# Side-chain swaps in a minibinder against a Streptomyces universal stress protein

The target was a universal stress protein from Streptomyces.

Target sequence: MTRIGVTGHRDLPEAVLPRVRVGIETALGRGGSRATEALTSLAPGADQLFAALALARRIPVTAVIPGMDYEAHLGGADTRAAYRGLLSACAQRIEMPAEPTHEDAYFAAGRWIVDHVDRLVAVWDGQPARGLGGTGDVVAYARRNAVPVSVLWAPGAIRR

Starting binder sequence: MSADSEASELLKALARGEVTEESIRRFLKAQGFSEEDISEILRLVRVYKSKGLDIKDIVLFLVIAKFTVPKSELIEALREVVEEASQ

Structure prediction before any mutation:
């Protein structure tokens, strides 16, 4: 039984996409070594790619929804439609308690994922989080709690 | 009809259980794929479906991959998804 979580940037430069895709596929595993559960908040970018790859490989996805008006803050119509489509295909939905700020809500969801997985995939440029609950904060939390982290990024690529 | 409009139409068709090869073809044309590449993508979708797998998951992959995988690499990414899903 292997549960894999994801955290990562929403805006992925084109240069990192091949490494990120292959790294996610490696973390999800193959055949009998395939992950038994994938956990994500379905944010645009890293999260949605992770979920799509897991679902297409018949790995059940658990959506961990930040305690806020989350869908309304995901961007434009196509991004929200993709979110709804992925969410409808998830095996389970965890709705986190409300938080005072969006940053608190994001970080609470990230910690919950880390607390319920055996490994974390981080699509992350290695830079400190720009605000509370960013990718760097979730990675730091995972490391403090001895959850192995696989960091996926291309050398020299710059986050937009 | 724009590329964004075709993605929305495909997702609507998916929600209604009405996805066809023609709806996938229209989406791919709108994304600028050649007829040769569209034919290969549709072949891979048929392989996925022939394994008894849910077409919803491969359609979601195509839509998400449009936003997150370079167009030049989509077919190889799809091959890998189909191969692994068959195991």
């Amino acid at each position: 039984m292997t549960r894999i979580g994801v955290t990562g940037h929403r805006d992925l430069p084109e240069a990192v996409l091949p490494r990120v895709r292959v790294g996610i596929e490696t973390a999800l595993g193959r055949g009998g070594s395939r992950a038994t559960e994938a956990l994500t908040s379905l944010a645009p970018g890293a999260d949605q790619l992770f979920a799509a790859l897991a679902l297409a490989r018949r790995i059940p996805v658990t959506a961990v929804i930040p305690g806020m008006d989350y869908e309304a803050h995901l961007g434009g119509a196509d991004t929200r439609a993709a979110y709804r489509g992925l969410l409808s295909a998830c095996a389970q939905r965890i709705e986190m308690p409300a938080e005072p700020t969006h940053e608190d809500a994001y970080f609470a969801a990230g910690r919950w994922i880390v607390d319920h997985v055996d490994r974390l995939v981080a699509v992350w440029d290695g830079q400190p989080a720009r605000g509370l609950g960013g990718t760097g904060d979730v990675v730091a939390y995972a490391r403090r709690n001895a959850v192995p982290v696989s960091v996926l990024w291309a050398p020299g690529a710059i986050r937009r | 009809m724009s590329a964004d409009s075709e993605a929305s139409e495909l997702l609507k068709a998916l929600a209604r259980g009405e996805v066809t090869e023609e709806s996938i073809r229209r989406f791919l044309k709108a994304q600028g794929f050649s007829e040769e590449d569209i034919s290969e993508i549709l072949r891979l979708v048929r392989v996925y479906k022939s394994k008894g797998l849910d077409i919803k998951d491969i359609v979601l992959f195509l839509v998400i991959a449009k936003f997150t995988v370079p167009k030049s690499e989509l077919i190889e990414a799809l091959r890998e998804v189909v191969e692994e899903a068959s195991q």

All structures and binding outcomes described here were predicted by computation, and none was measured.

## Glu80Ser

The Glu80Ser mutant was predicted to bind about as tightly as the starting design, which served as the template. In binder helix 5, Glu80 had formed a salt bridge with target Arg21 while lying near the like-charged target Glu25. Serine only grazed target Glu25 and Arg57, so the loss of an attraction and a repulsion may have balanced out. The swap was not kept.

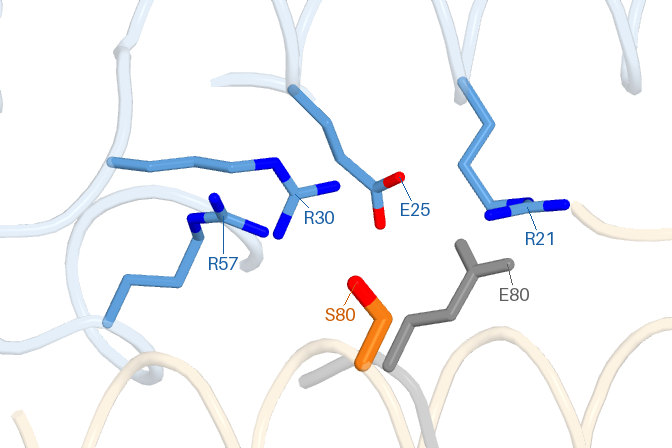
Glu80Ser, with the old side chain in gray, the new one in orange, and target Arg21, Glu25, Arg30 and Arg57 in blue. In every panel, a dashed line is a polar contact in that particular model; the text goes by what most predictions agree on, which may be fewer bonds.

## Phe61Leu

Phe61Leu, compared with the template, was predicted to roughly preserve affinity. From binder helix 4, leucine lay against target Ala52 and Leu53 as the ring had, suggesting that a smaller hydrophobic group could cover this patch. Other contacts shifted without net benefit, and the template retained Phe61.

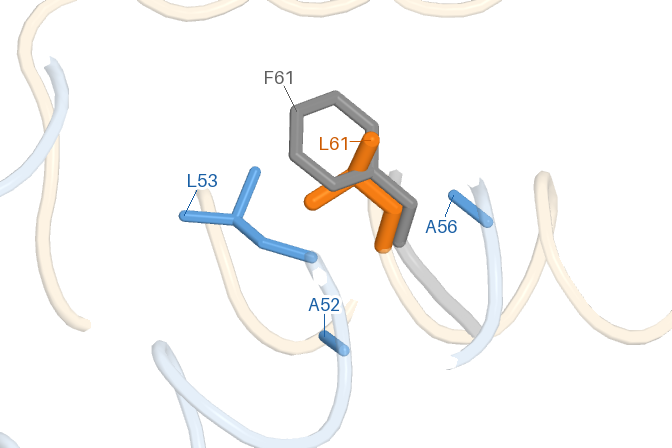
Phe61Leu beside target Ala52, Leu53 and Ala56.

## Ser8Gln

Ser8Gln, in binder helix 1, left the computed affinity lower. Both side chains hydrogen-bonded to target Asp78. Although new packing appeared around target Asp78 and Ala82, binder Leu60 lost target Leu86, and binder Ala85 lost its backbone hydrogen bond to target Arg58. Accommodating the longer polar side chain may have shifted the binder. Ser8 stayed.

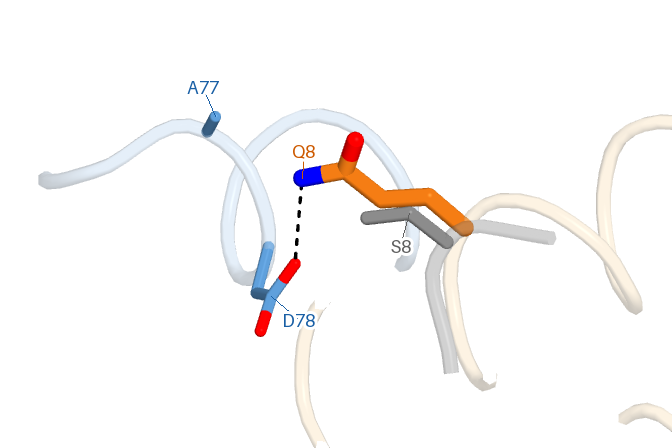
Ser8Gln beside target Ala77 and Asp78.

## Leu11Tyr and Asp57Glu

Against the target, Leu11Tyr with Asp57Glu made for a far worse predicted binder. In the template, Leu11 in helix 1 rested on target Ala81 and Ala82, and Asp57 in helix 4 on target Leu55. The mutant could not be placed reliably and was dropped. Tyrosine may have been too bulky for the alanine patch, but neither swap was tested alone.

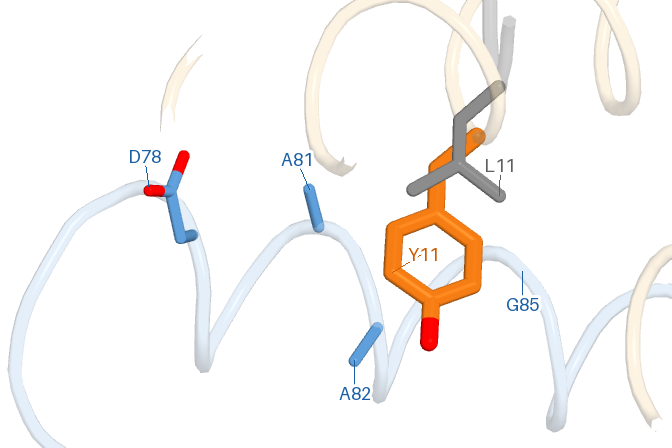
Leu11Tyr with target Asp78, Ala81, Ala82 and Gly85.

## Leu53Glu

The Leu53Glu mutant showed a loss in modelled affinity. This binder loop position stayed against target Arg58 and added a salt bridge to it. However, binder Ala85 lost its backbone hydrogen bond to the same arginine, and binder Phe61 lost target Ala52. The new charge pair apparently did not repay those losses, and Leu53 was retained.

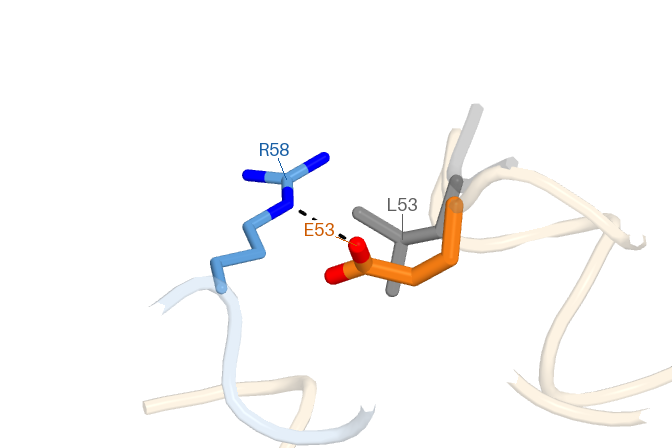
Leu53Glu next to target Arg58.

## Glu80Gln and Glu84His

The mutant carrying Glu80Gln and Glu84His in helix 5 was predicted to bind far more weakly than the template, and was discarded. Binder Glu84 had packed against target Arg30 and Arg57, forming a salt bridge with Arg30 and a hydrogen bond to the backbone of target Gly31. No dependable binding arrangement emerged. Because removing the charge at binder position 80 had been tolerated, suspicion fell on His84 or on losing both acids beside these arginines.

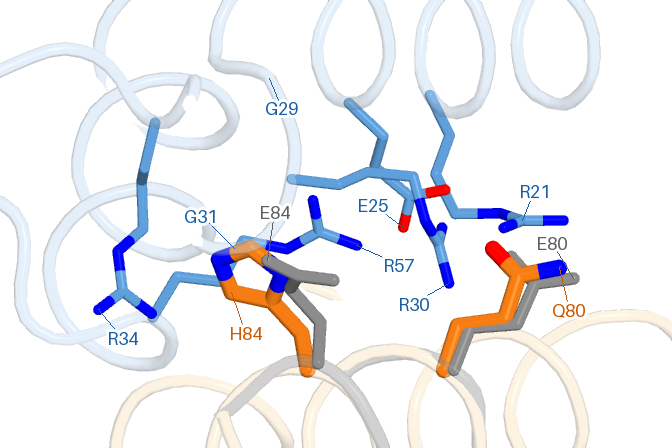
Glu84His and Glu80Gln overlaid on the template's pose, with target Arg21, Glu25, Arg30, Gly31 and Arg57.

## Phe61Trp and Glu73Ser

Phe61Trp with Glu73Ser was predicted to reduce affinity greatly relative to the template. Tryptophan still covered target Ala52 and Leu53, but Ser73 in binder helix 5 gave up the glutamate's contact with target Pro18, and binder Lys56 parted from target Ala89. Either the larger ring or the shortened side chain could have been responsible, and neither was kept.

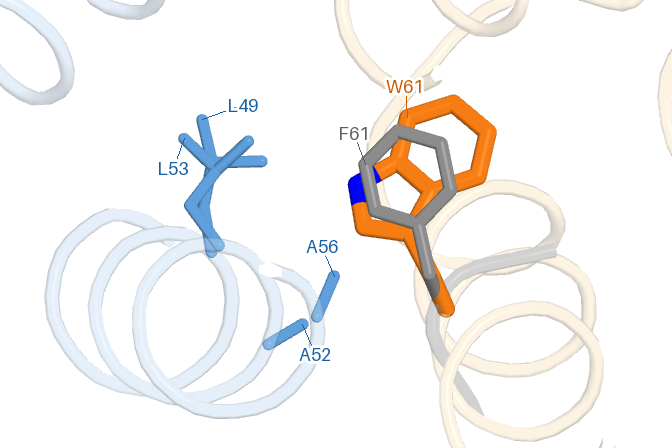
Phe61Trp among target Leu49, Ala52, Leu53 and Ala56.

## Lys56Tyr and Glu84Asp

Together, Lys56Tyr and Glu84Asp left the expected affinity lower. Tyr56 in binder helix 4 preserved the contact with target Ala89 and added hydrogen bonds to target Ser88 and the Gly85 backbone. At binder position 84, the salt bridge moved from target Arg30 to Arg57, and the bond to target Gly31 disappeared, as did that between binder Ala85 and target Arg58. Aspartate's shorter reach may have outweighed the tyrosine's new bonds, though the effects were not separated. The template was unchanged.

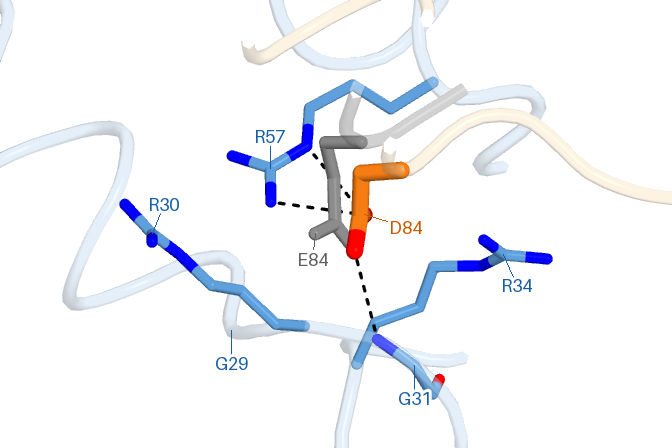
Glu84Asp with target Arg30, Gly31, Arg34 and Arg57.

## Ser8Ile and Glu80Ser

Ser8Ile with Glu80Ser made for a far better predicted binder. Ile8 exchanged the serine's hydrogen bond for packing against target Ala77 and Asp78, while Ser80 gave up the Arg21 salt bridge and Glu25 repulsion on the target and hydrogen-bonded to its Arg57. In helix 4, binder Phe67 gained contact with target Asp78, and binder Thr68 with target Gly45.

Since Glu80Ser alone had been neutral, the gain probably arose from Ile8, by itself or in cooperation with Ser80. A branched hydrophobic group may have fitted this target helix better than serine or glutamine. This mutant became the template.

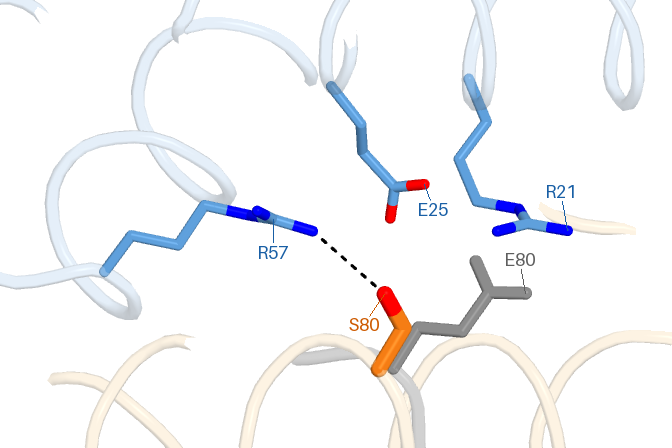
Glu80Ser with target Arg21, Glu25 and Arg57.

## Leu11Ala

The Leu11Ala mutant showed a large loss in computed affinity against the new template and was rejected. With binder Leu11 trimmed to a methyl group, no reliable complex was obtained. Alanine presumably could not reach target Ala81 and Ala82, whose small side chains left the binder to supply the hydrophobic bulk.

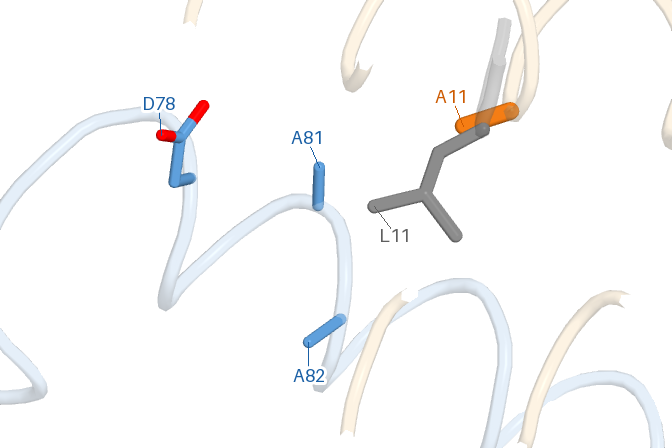
Leu11Ala opposite target Asp78, Ala81 and Ala82.

## Phe67Tyr and Ser80Glu

With Phe67Tyr and Ser80Glu, the mutant was expected to bind far more weakly than the template. Tyr67 lost the phenylalanine's contact with target Asp78 and found no stable partner, while Glu80 restored both the salt bridge to target Arg21 and the proximity to target Glu25. Binder Thr68 also left target Gly45, and binder Tyr48 lost its hydrogen bond to target Ala56. The added hydroxyl, the returning charge or both may have unsettled the interface. Neither swap was carried forward.

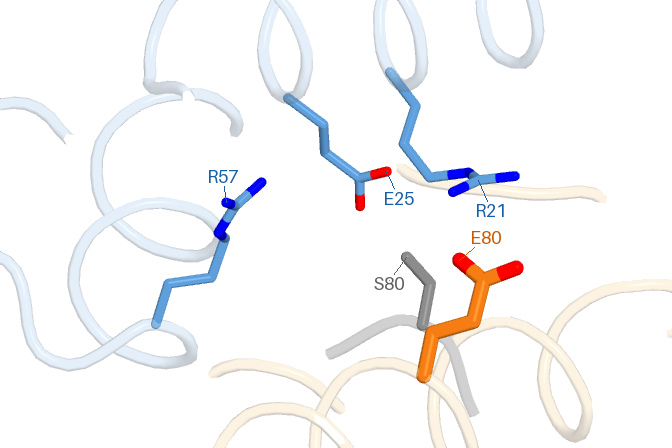
Ser80Glu near target Arg21, Glu25 and Arg57.

## Tyr48Pro and Leu60Phe

Tyr48Pro with Leu60Phe was predicted to reduce affinity sharply. In the template, Tyr48 in helix 3 touched target Ala56 and hydrogen-bonded to its backbone, and Leu60 in helix 4 lay over target Gly85 and Leu86. The mutant's position on the target was uncertain, and it was set aside. Proline could have disrupted the helix as well as removing the bond, and phenylalanine could have crowded a close fit.

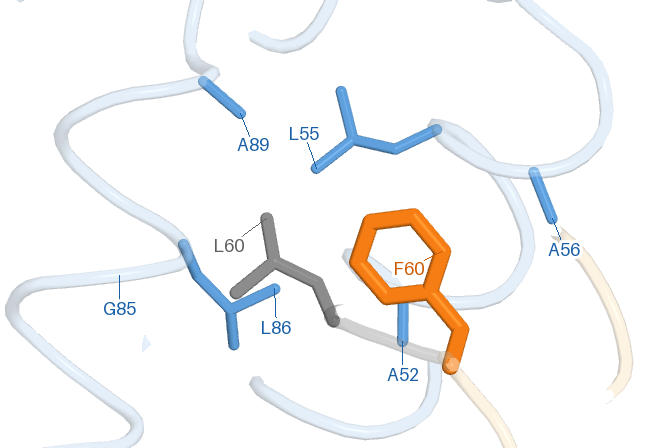
Leu60Phe among target Ala52, Leu55, Gly85, Leu86 and Ala89.

## Pro70Phe and Val81Met

Pro70Phe and Val81Met left the modelled affinity far lower. In the loop after binder helix 4, Phe70 kept target Leu17 but exchanged target Pro18 for Leu49, while Met81 in helix 5 stayed on target Ala56. Binder Leu11 lost target Ala82, binder Leu53 lost target Arg58, and binder Tyr48 lost its hydrogen bond. These scattered losses suggested that extra bulk or a looser loop had changed how the binder sat. The template stood.

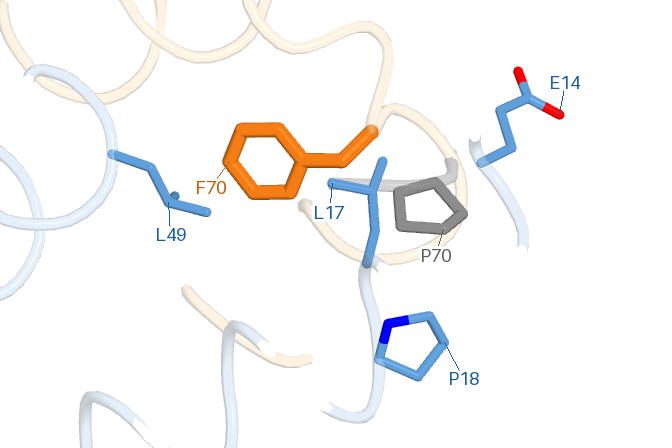
Pro70Phe with target Glu14, Leu17, Pro18 and Leu49.

## Val81Gln and Ala85Tyr

Val81Gln with Ala85Tyr, both in helix 5, made for a far worse binder in the predictions. Binder Val81 had packed against target Ala56, and the backbone of binder Ala85 had bonded to target Arg58. No trustworthy complex was found for the mutant, which was not kept. A polar amide at a hydrophobic contact and a large ring at a close backbone approach were both plausible causes.

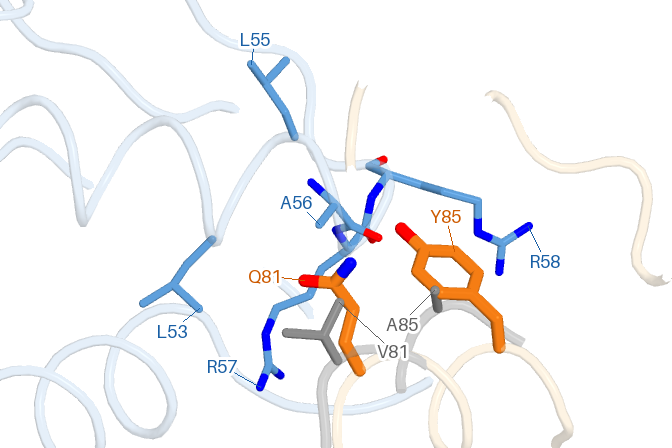
Ala85Tyr and Val81Gln overlaid on the template's pose, with target Leu53, Leu55, Ala56, Arg57 and Arg58.

## Leu11Phe and Ile64His

The mutant combining Leu11Phe and Ile64His showed a large predicted loss in affinity, had no well-defined binding mode and was discarded. Ile64 in binder helix 4 had nestled against target Gln48, Ala52 and Leu86, a mostly nonpolar site that probably suited histidine poorly. The result also fitted a need for leucine's size and shape at binder position 11, so neither swap could be singled out.

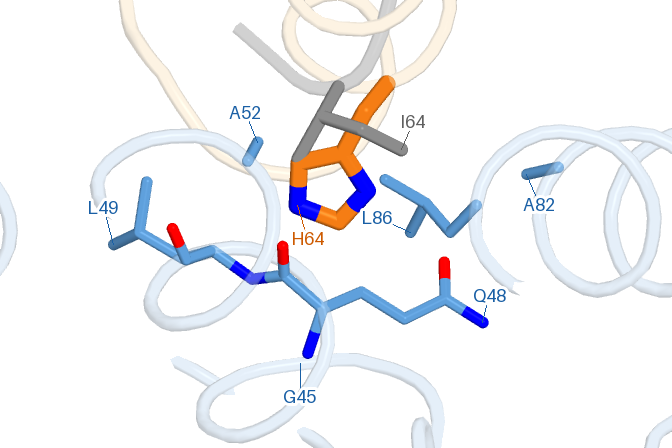
Ile64His among target Gln48, Leu49, Ala52, Ala82 and Leu86.

## Phe67Leu and Gln87Glu

Versus the template, the Phe67Leu and Gln87Glu mutant was computed to bind more weakly. Leu67 only brushed target Asp78 and Ala82, whereas the ring had rested on Asp78. At the binder's C terminus, where glutamine had made only glancing contact, Glu87 formed a salt bridge with target Arg58. Among other gains and losses, binder Glu84 lost a salt bridge with target Arg34. Thinner packing or redistributed charge pairs may have explained the decline, and both swaps were dropped.

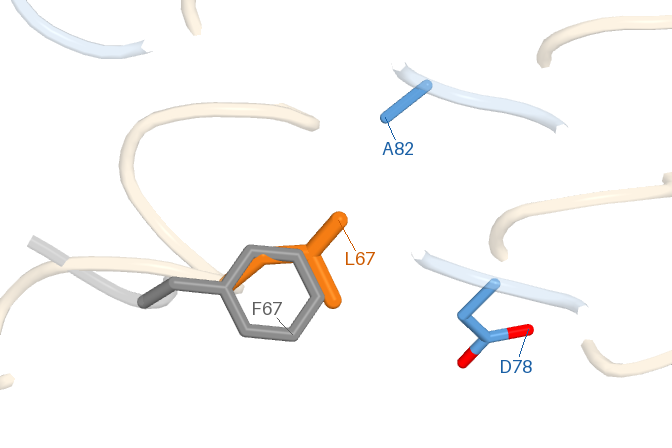
Phe67Leu beside target Asp78 and Ala82.

## Asp57Tyr

Asp57Tyr, compared with the template, was predicted to enhance affinity. From binder helix 4, aspartate had touched target Leu55, whereas tyrosine spanned target Leu55 and Ala89. An aromatic ring probably matched this nonpolar surface better than a short, charged side chain. The swap was kept.

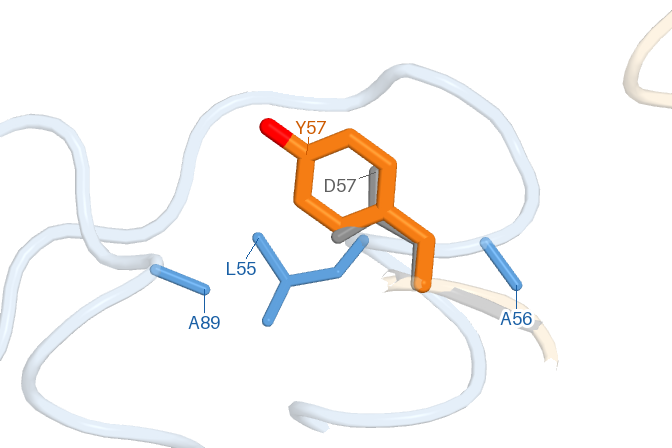
Asp57Tyr with target Leu55, Ala56 and Ala89.

## The resulting design

The best design carried Ser8Ile, Asp57Tyr and Glu80Ser, and was predicted to bind far better than the starting design, with a confidently modelled interface.

Final binder sequence: MSADSEAIELLKALARGEVTEESIRRFLKAQGFSEEDISEILRLVRVYKSKGLDIKYIVLFLVIAKFTVPKSELIEALRSVVEEASQ

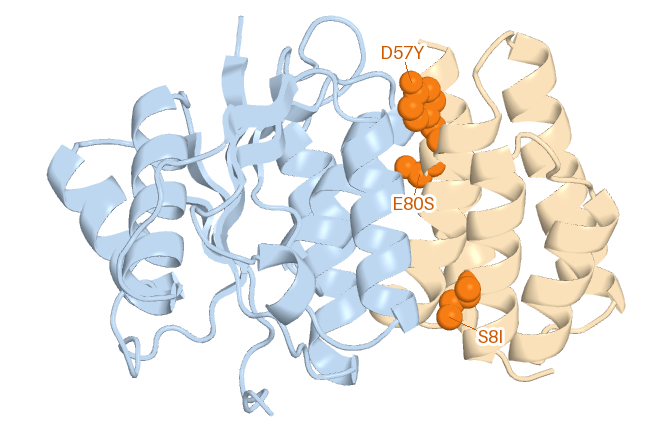
The final complex, with the target in pale blue, the binder in pale orange and the side chains that differ from the start as orange spheres.

## What the predictions favored

The predictions favored hydrophobic coverage of the target's helices. Binder helix 4 supplied much of it, with an aromatic Tyr57 over target Leu55 and Ala89, aliphatic Leu60 and Ile64 around target Leu86, and phenylalanine or leucine at position 61 against target Ala52 and Leu53. Binder helix 1 contributed a branched Ile8 at target Ala77 and Asp78, and Leu11 across target Ala81 and Ala82.

The favored binders also retained Phe67, Pro70 and Val81 for packing, Tyr48 for its bond to the target backbone, and a long acidic Glu84 and small Ala85 beside the target's arginines. Support for these residues, as for Leu60 and Ile64, came only from paired swaps. Binder position 80 did not need a charge.

Single swaps argued against alanine at binder position 11, glutamine at 8 and glutamate at 53. Paired swaps cautioned, less directly, against larger rings or polar groups at established hydrophobic contacts and against proline in helix 3. New salt bridges and hydrogen bonds were not enough to raise predicted affinity when existing contacts were lost elsewhere.